# Fitting a nanobody to a DUF488 domain

How does a small binder hold a surface that mixes oily, aromatic and charged side chains? Nonpolar groups gain from being covered, while charged groups give up water reluctantly and need a partner in return. That is the problem at this site on a DUF488 domain-containing protein from Candidatus Bipolaricaulota.

Target: MALRQTYLSMKSKLPPGAETVLVMRGRGNDDLAPAEELFHEFSELKGEFVPGCGYPSAIHYAWEKSDYERRFRSQIRANPRALARLKELADRATTRDIFLICYEGEDKPCHRHLLLEIAQEEFGAIVDPRPFRPAGDPNSP

Starting nanobody: EVQLVESGGGLVQAGGSLRLSCVASGIIIRDHVMAWYRQPPGNERDWVATIEGDELDYADSVKGRFTVSRDNAKNTLYLQMNSLEPEDTATYYCWDYQKDIWGQGTLVTVSS

In silico complex, binder last:
């Protein structure tokens, strides 16, 4: 049993009764979503991406250029409500799998991975960051 | 240039129906995560529904009453709203996740 992660288009393939927590803005867990200023800057930077610039995608470019990882980690650690929510999830994840869900697939950076790391670092959470693989899918990464 | 243009809002009595449209240009909506949000007067913007491929998801407050769909040939996202209630009164916005682009909104007013 662990705190886990996946993305929205995989949600329907999760085991019946799997607990899911949507961590994108406006879906009930905004304290765990990127602040609006960070998300806006990230989105503008995606529009500045030019193929061939040394990054594999607009998302990778925007992630690096916005300093997203440092800023998001700082946001979470400075917000007592975010930390309390992560601790509550970490504690419940000892007895069930709980999936943090955002939009980005496994080949792109996403804040859901940072949340797993923060929960582990701050609260000793048991985490499983590996991609969820539906039973019987031999081509799943 | 990516643009999203909502239409179909208006005044409707409680129990009534409306269909909202969002015409997209500059993107092919079939390949995008698209959503509807609404902003009640004097309140923050609330999520209503999301469509990604064949996956549909709805806020609890609208499940069974609202349906999100798209017409790929017209590059248009729809929100069918049935059994409307006064608390559904809001400006409704279409949103594209990949580009983080919003439409200008269309006002829905549900009278008792």
């Amino acid at each position: 049993m662990a705190l886990r992660q996946t993305y929205l288009s995989m949600k329907s393939k999760l085991p019946p009764g799997a607990e899911t927590v949507l961590v994108m803005r406006g879906r009930g867990n905004d304290d765990l979503a990127p602040a609006e200023e960070l998300f806006h800057e990230f989105s503008e930077l995606k529009g500045e991406f030019v193929p061939g610039c040394g990054y594999p995608s607009a998302i990778h470019y925007a992630w690096e250029k916005s300093d997203y990882e440092r800023r998001f980690r700082s946001q979470i650690r400075a917000n007592p409500r975010a930390l309390a929510r992560l601790k509550e999830l970490a504690d419940r994840a000892t007895t069930r799998d709980i999936f943090l869900i955002c939009y980005e697939g496994e080949d792109k950076p996403c804040h859901r991975h940072l949340l797993l790391e923060i929960a582990q670092e701050e609260f000793g959470a048991i985490v499983d960051p590996r991609p969820f693989r539906p039973a019987g899918d031999p081509n799943s990464p | 240039e990516v643009q999203l243009v909502e239409s179909g809002g208006g005044l409707v009595q409680a129990g009534g129906s409306l269909r909202l449209s969002c015409v997209a240009s500059g993107i092919i909506i079939r390949d995008h995560v698209m959503a509807w949000y609404r902003q009640p007067p004097g309140n923050e913007r609330d999520w209503v529904a999301t469509i990604e491929g064949d996956e549909l998801d709805y806020a609890d407050s609208v499940k069974g009453r609202f349906t999100v769909s798209r017409d790929n040939a017209k590059n248009t996202l729809y929100l069918q709203m049935n059994s409307l209630e006064p608390e559904d009164t809001a400006t409704y916005y279409c949103w594209d996740y990949q580009k983080d682009i919003w439409g200008q909104g269309t006002l829905v007013t549900v009278s008792s």

Every structure and binding effect here is computed rather than observed. Numbering is sequential along each chain and follows no antibody scheme. Mutations are always in the binder, and each variant is built on the running best and compared with it.

## The target's aromatic patch and its edges

Is a variant with T50→Y and E55→P in CDR2, plus D100→Y in CDR3, a weaker or stronger partner?

Result: Much weaker, by prediction. Originally, T50 grazes the target's L8, R27 and Y103, E55 rests on its S9 and hydrogen-bonds to S12, and D100 lies against its F39. The variant cannot be placed reliably. Added bulk or proline's rigidity could be responsible, but the effects cannot be separated.

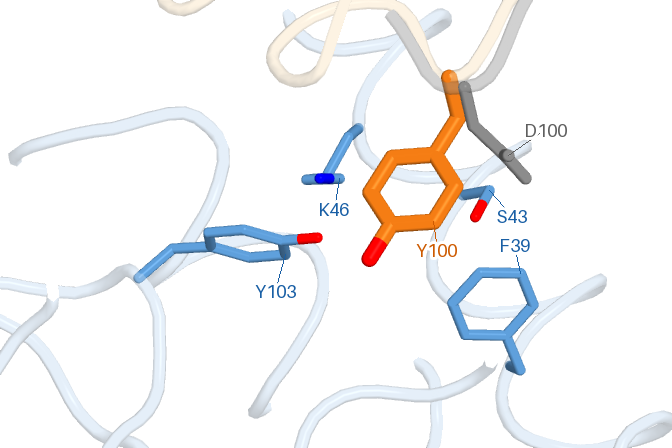
D100→Y near the target's F39, S43, K46 and Y103, with the old side chain gray, the new one orange and target residues blue. In every panel, a dashed line is a polar contact in that particular model; some don't hold up in repeat predictions, and the text doesn't count them.

Does Y97→L in CDR3 compromise recognition of the target?

Result: Yes, severely, in the prediction. Y97 leans on the target's Y103 and hydrogen-bonds to its E104. Leucine offers neither a ring nor a hydroxyl, which may explain why no dependable binding arrangement emerges.

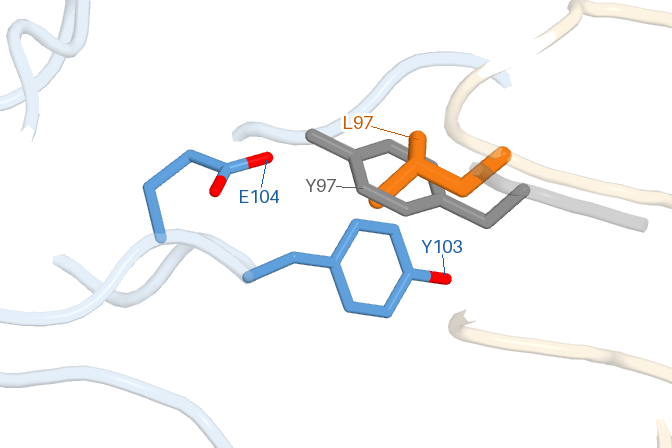
Y97→L beside the target's Y103 and E104.

Suppose we introduce D100→H alone. What happens to binding?

Result: Predicted binding falls sharply. Aspartate sits against the target's F39, whereas the histidine variant has no clear placement. A larger ring without the negative charge seems a poor substitute.

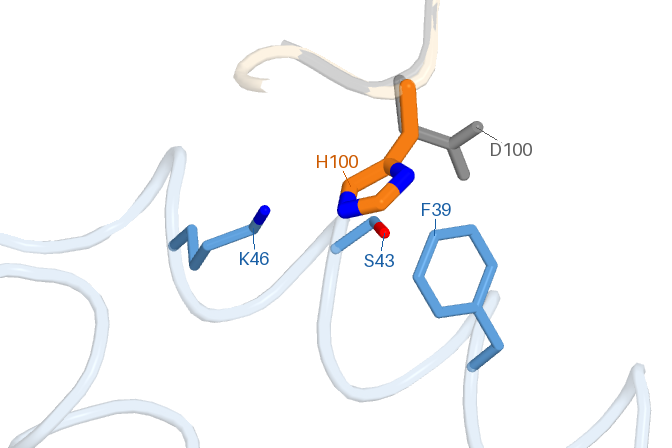
D100→H, laid onto the earlier pose, near the target's F39, S43 and K46.

## The target's R27, L8 and neighbours

If we introduce D57→G in CDR2, should we expect the binder to improve?

Result: No, expect a steep decline. D57 forms a salt bridge with R27 in a target loop. Glycine removes that charge pairing and loosens the backbone, and either could explain why the complex becomes uncertain.

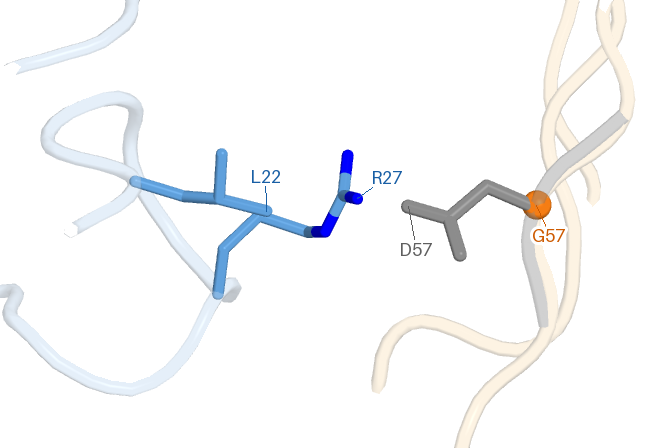
D57→G, laid onto the earlier pose, near the target's L22 and R27.

What does E52→P in CDR2 do to binding?

Result: It impairs predicted binding. E52 only brushes the target's L8 and S9, so lost contacts hardly explain the uncertain placement that follows. Proline may instead distort the loop.

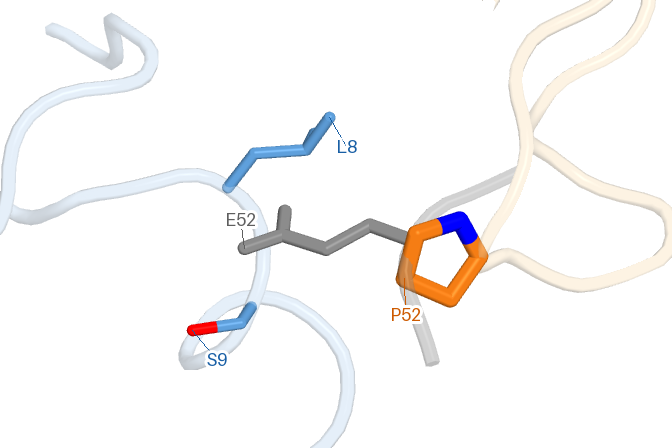
E52→P, laid onto the earlier pose, near the target's L8 and S9.

Is the V33→D variant, altered in CDR1, a weaker or stronger partner?

Result: Far weaker, the prediction suggests. V33 rests against the target's Y103, and with aspartate no convincing complex forms. Covering a charge against an aromatic ring probably costs more than it returns. The starting design remains the running best.

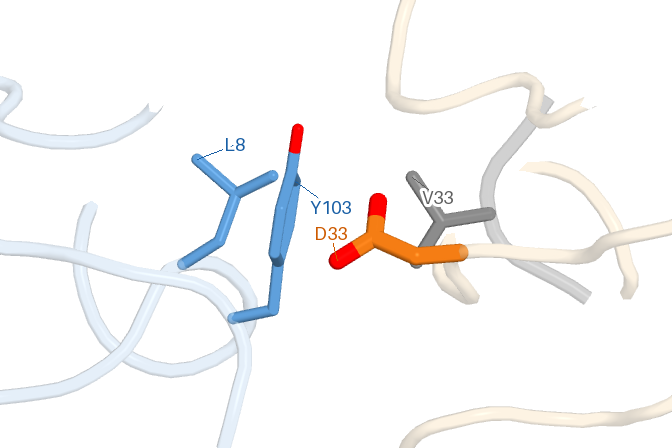
V33→D beside the target's L8 and Y103.

## Around the target's K46, H40 and E104

Does Q98→E in CDR3 compromise recognition?

Result: No, predicted recognition improves. Q98 makes a backbone hydrogen bond with K46 on a target helix. Glutamate has nearly the same shape but forms a salt bridge with that lysine, the likely source of the gain. E98 joins the running best.

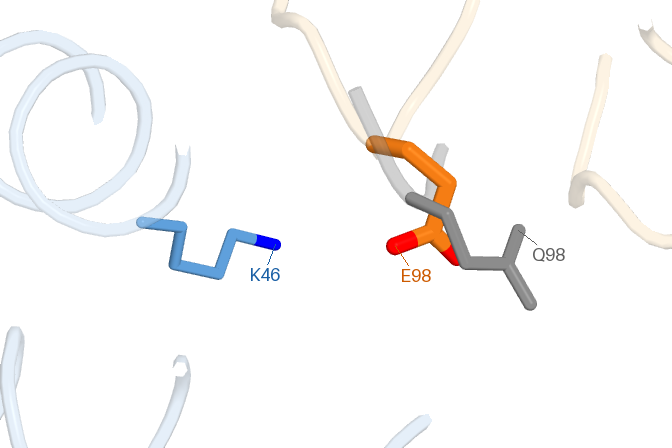
Q98→E beside the target's K46.

Suppose we combine V33→F, E52→D and D100→H. What happens to binding?

Result: Computed binding drops steeply, and the binder's position becomes unclear. In the running best, V33 meets the target's Y103, E52 skims its L8, S9 and Y103, and D100 now hydrogen-bonds to its H40 while touching F39. D100→H was damaging alone, so this says little about the other mutations.

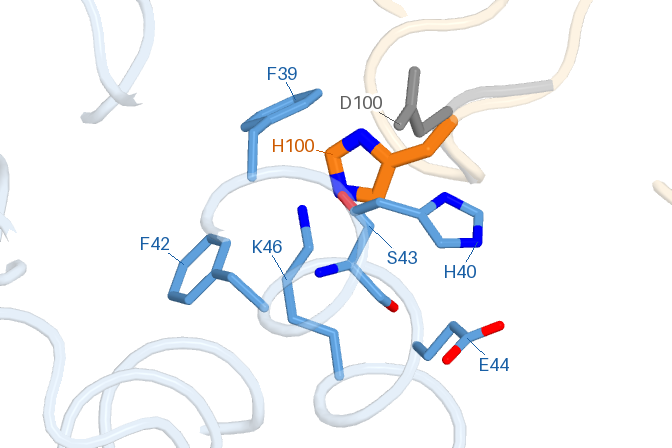
D100→H, laid onto the earlier pose, near the target's F39, H40, S43 and K46.

If we introduce E52→V, E55→L and D100→T together, should we expect improvement?

Result: No, expect a large decline, with no trustworthy arrangement. Three acidic side chains disappear, including E55, which hydrogen-bonds to the target's S12, and D100, which does so to its H40. Losing D100 is a plausible cause, but it is not isolated here.

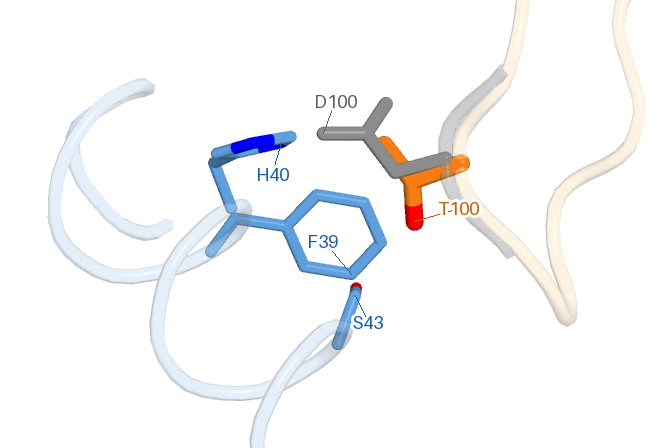
D100→T, laid onto the earlier pose, near the target's F39, H40 and S43.

What do V33→F, E52→D and E98→Q together do to binding?

Result: They greatly impair predicted binding and leave the placement unresolved. Restoring Q98 gives up the salt bridge to the target's K46, yet the starting design manages with glutamine. Crowding of the target's Y103 by F33, or the shorter acid at 52, may therefore contribute.

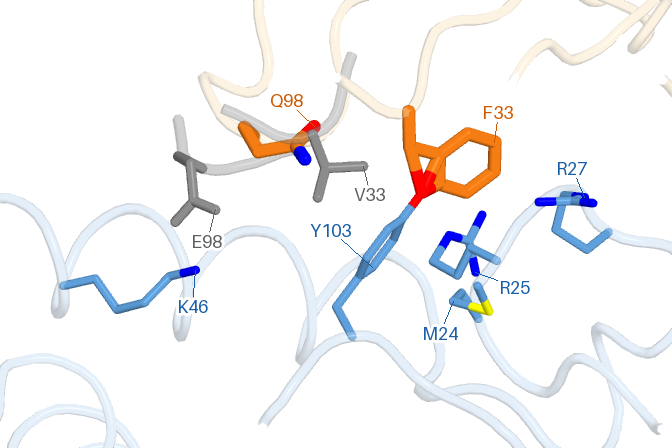
E98→Q and V33→F, with the target's R25, R27, K46 and Y103.

Is the Y97→R variant a weaker or stronger partner?

Result: Weaker, as modelled. Arginine keeps the contacts that tyrosine now makes with the target's F39 and Y103, and turns the hydrogen bond to E104 into a salt bridge. It also brings a positive charge near the target's K46. Repulsion, or the missing ring, may outweigh the new pairing.

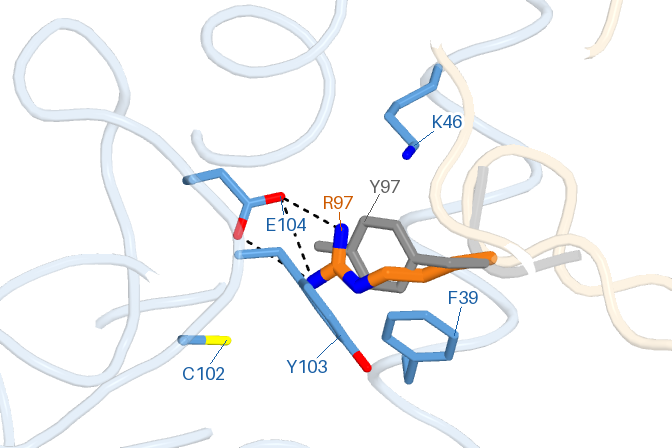
Y97→R among the target's F39, K46, Y103 and E104.

Does E98→R compromise recognition?

Result: Yes, predicted recognition suffers badly. The acid paired with the target's K46 becomes a base, and no reliable complex is found. The order here, glutamate over glutamine over arginine, fits a preference for negative charge. The Q98→E variant stays the running best.

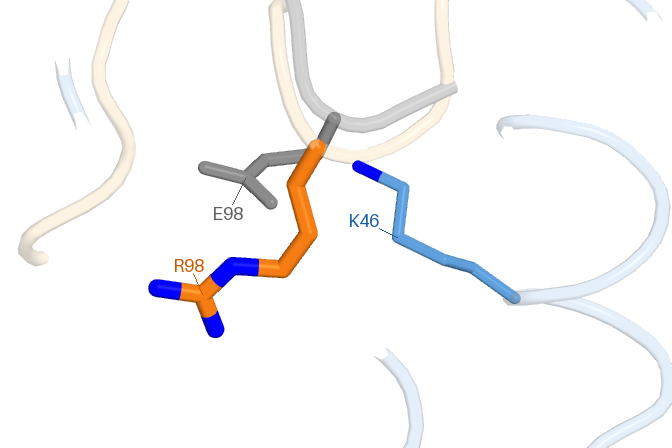
E98→R beside the target's K46.

## The target's L8, S9, Y103 and F39

Suppose we introduce V33→L, E52→I and E55→T. What happens to binding?

Result: Predicted binding increases. L33 keeps valine's contact with the target's Y103, and I52 just reaches its S9. T55 hydrogen-bonds to S9, whereas E55 bonded to S12. Shedding charge beside this largely uncharged patch may help, though no single mutation can take the credit. All three enter the running best.

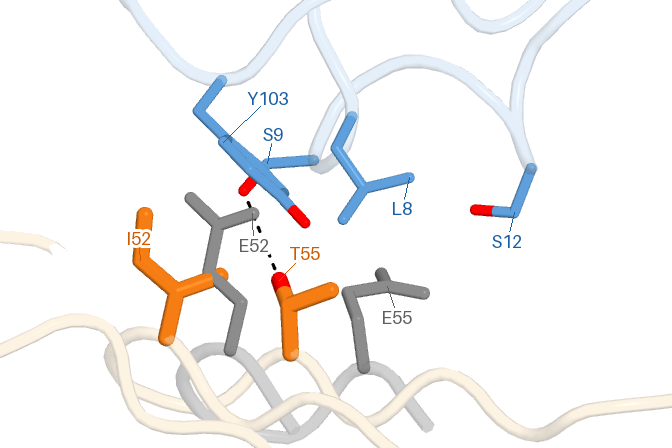
E55→T and E52→I near the target's L8, S9, S12 and Y103.

If we introduce T50→H, should we expect the binder to improve?

Result: No, expect a major decline. T50 sits at the fringe of the target's L8, R27 and Y103. Histidine presses against L8, and the binder's I52 gains contact with L8 too. These added contacts do not explain the loss, though a ring may strain the fit.

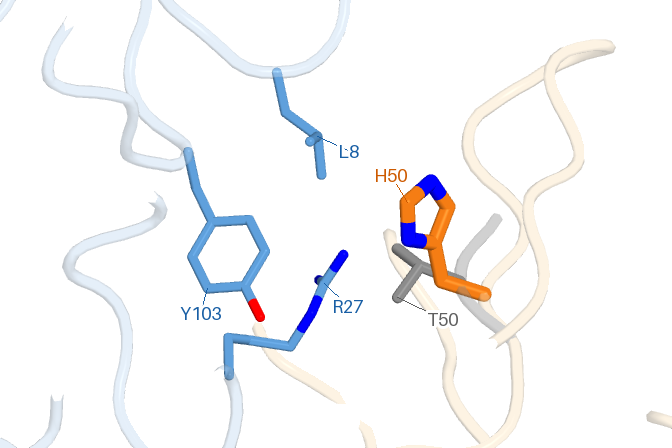
T50→H among the target's L8, R27 and Y103.

What does T50→F do at the same position?

Result: It strongly impairs predicted binding. Threonine's light contacts give way to a complex that cannot be confidently modelled. Since polar and nonpolar rings both fare poorly, limited room is the simplest inference.

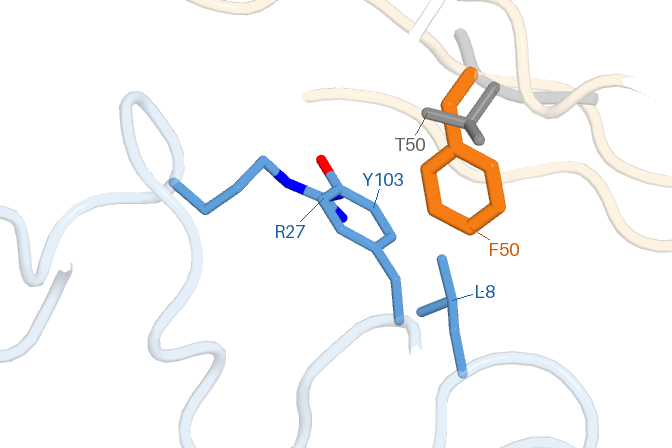
T50→F among the target's L8, R27 and Y103.

Is the D100→E variant a weaker or stronger partner?

Result: Much weaker, in the model. Glutamate preserves the charge and adds just one carbon, yet the variant finds no secure placement. Aspartate's fit against the target's F39 and H40 apparently depends on its short reach as well as its chemistry.

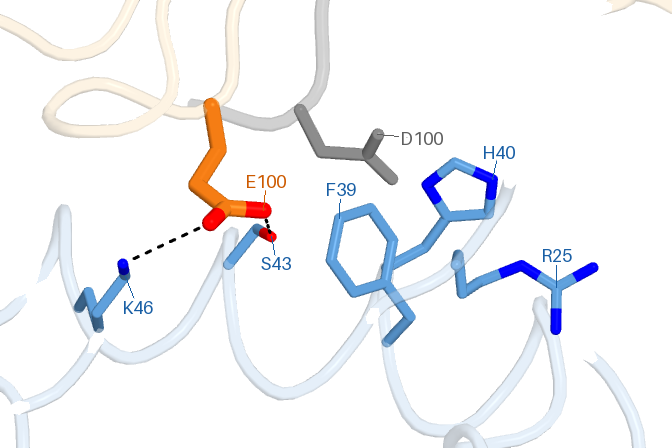
D100→E near the target's F39, H40, S43 and K46.

Does L33→T compromise recognition?

Result: No, computed recognition improves. Threonine still touches the target's Y103, and the binder's T50 and I52 now settle against that ring as well. A smaller, uncharged side chain may let its neighbours close in. T33 is carried forward.

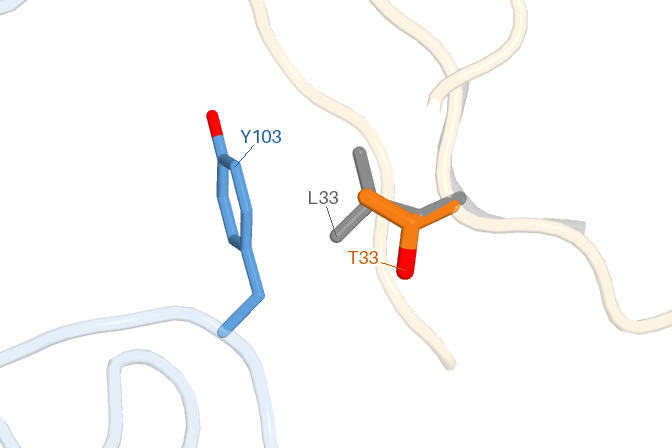
L33→T beside the target's Y103.

## What the target asks of a binder

The best design carries V33→T, E52→I, E55→T and Q98→E. It is predicted to bind far better than the start, with a confidently modelled interface.

Final nanobody: EVQLVESGGGLVQAGGSLRLSCVASGIIIRDHTMAWYRQPPGNERDWVATIIGDTLDYADSVKGRFTVSRDNAKNTLYLQMNSLEPEDTATYYCWDYEKDIWGQGTLVTVSS

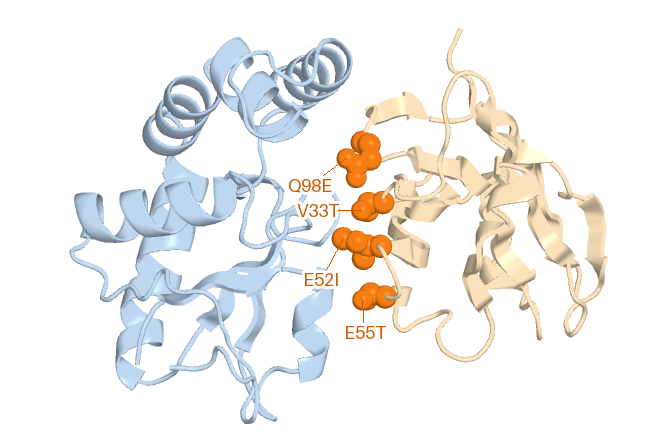
The final complex, with the target pale blue, the binder pale orange and side chains that differ from the start as orange spheres.

The predictions favor a close fit around the target's Y103, supplied by the binder's T33, T50, I52, W95 and Y97. Positions 33 and 50 do best small and uncharged. Position 97 does best as tyrosine, whose ring meets the target's F39 and Y103 while it hydrogen-bonds to E104. I52 and T55 cover the target's L8 and S9, although they were only introduced as a group. The binder's W47, against the target's R27, and W95, which also touches F39, were never varied.

The predictions also favor acids with specific partners: the binder's D57 with the target's R27, E98 with K46, and D100 with H40. They argue against rings at 50, aspartate at 33, proline at 52, glycine at 57, leucine at 97 and arginine at 97 or 98. At 100, even the conservative step to glutamate is predicted to cost heavily.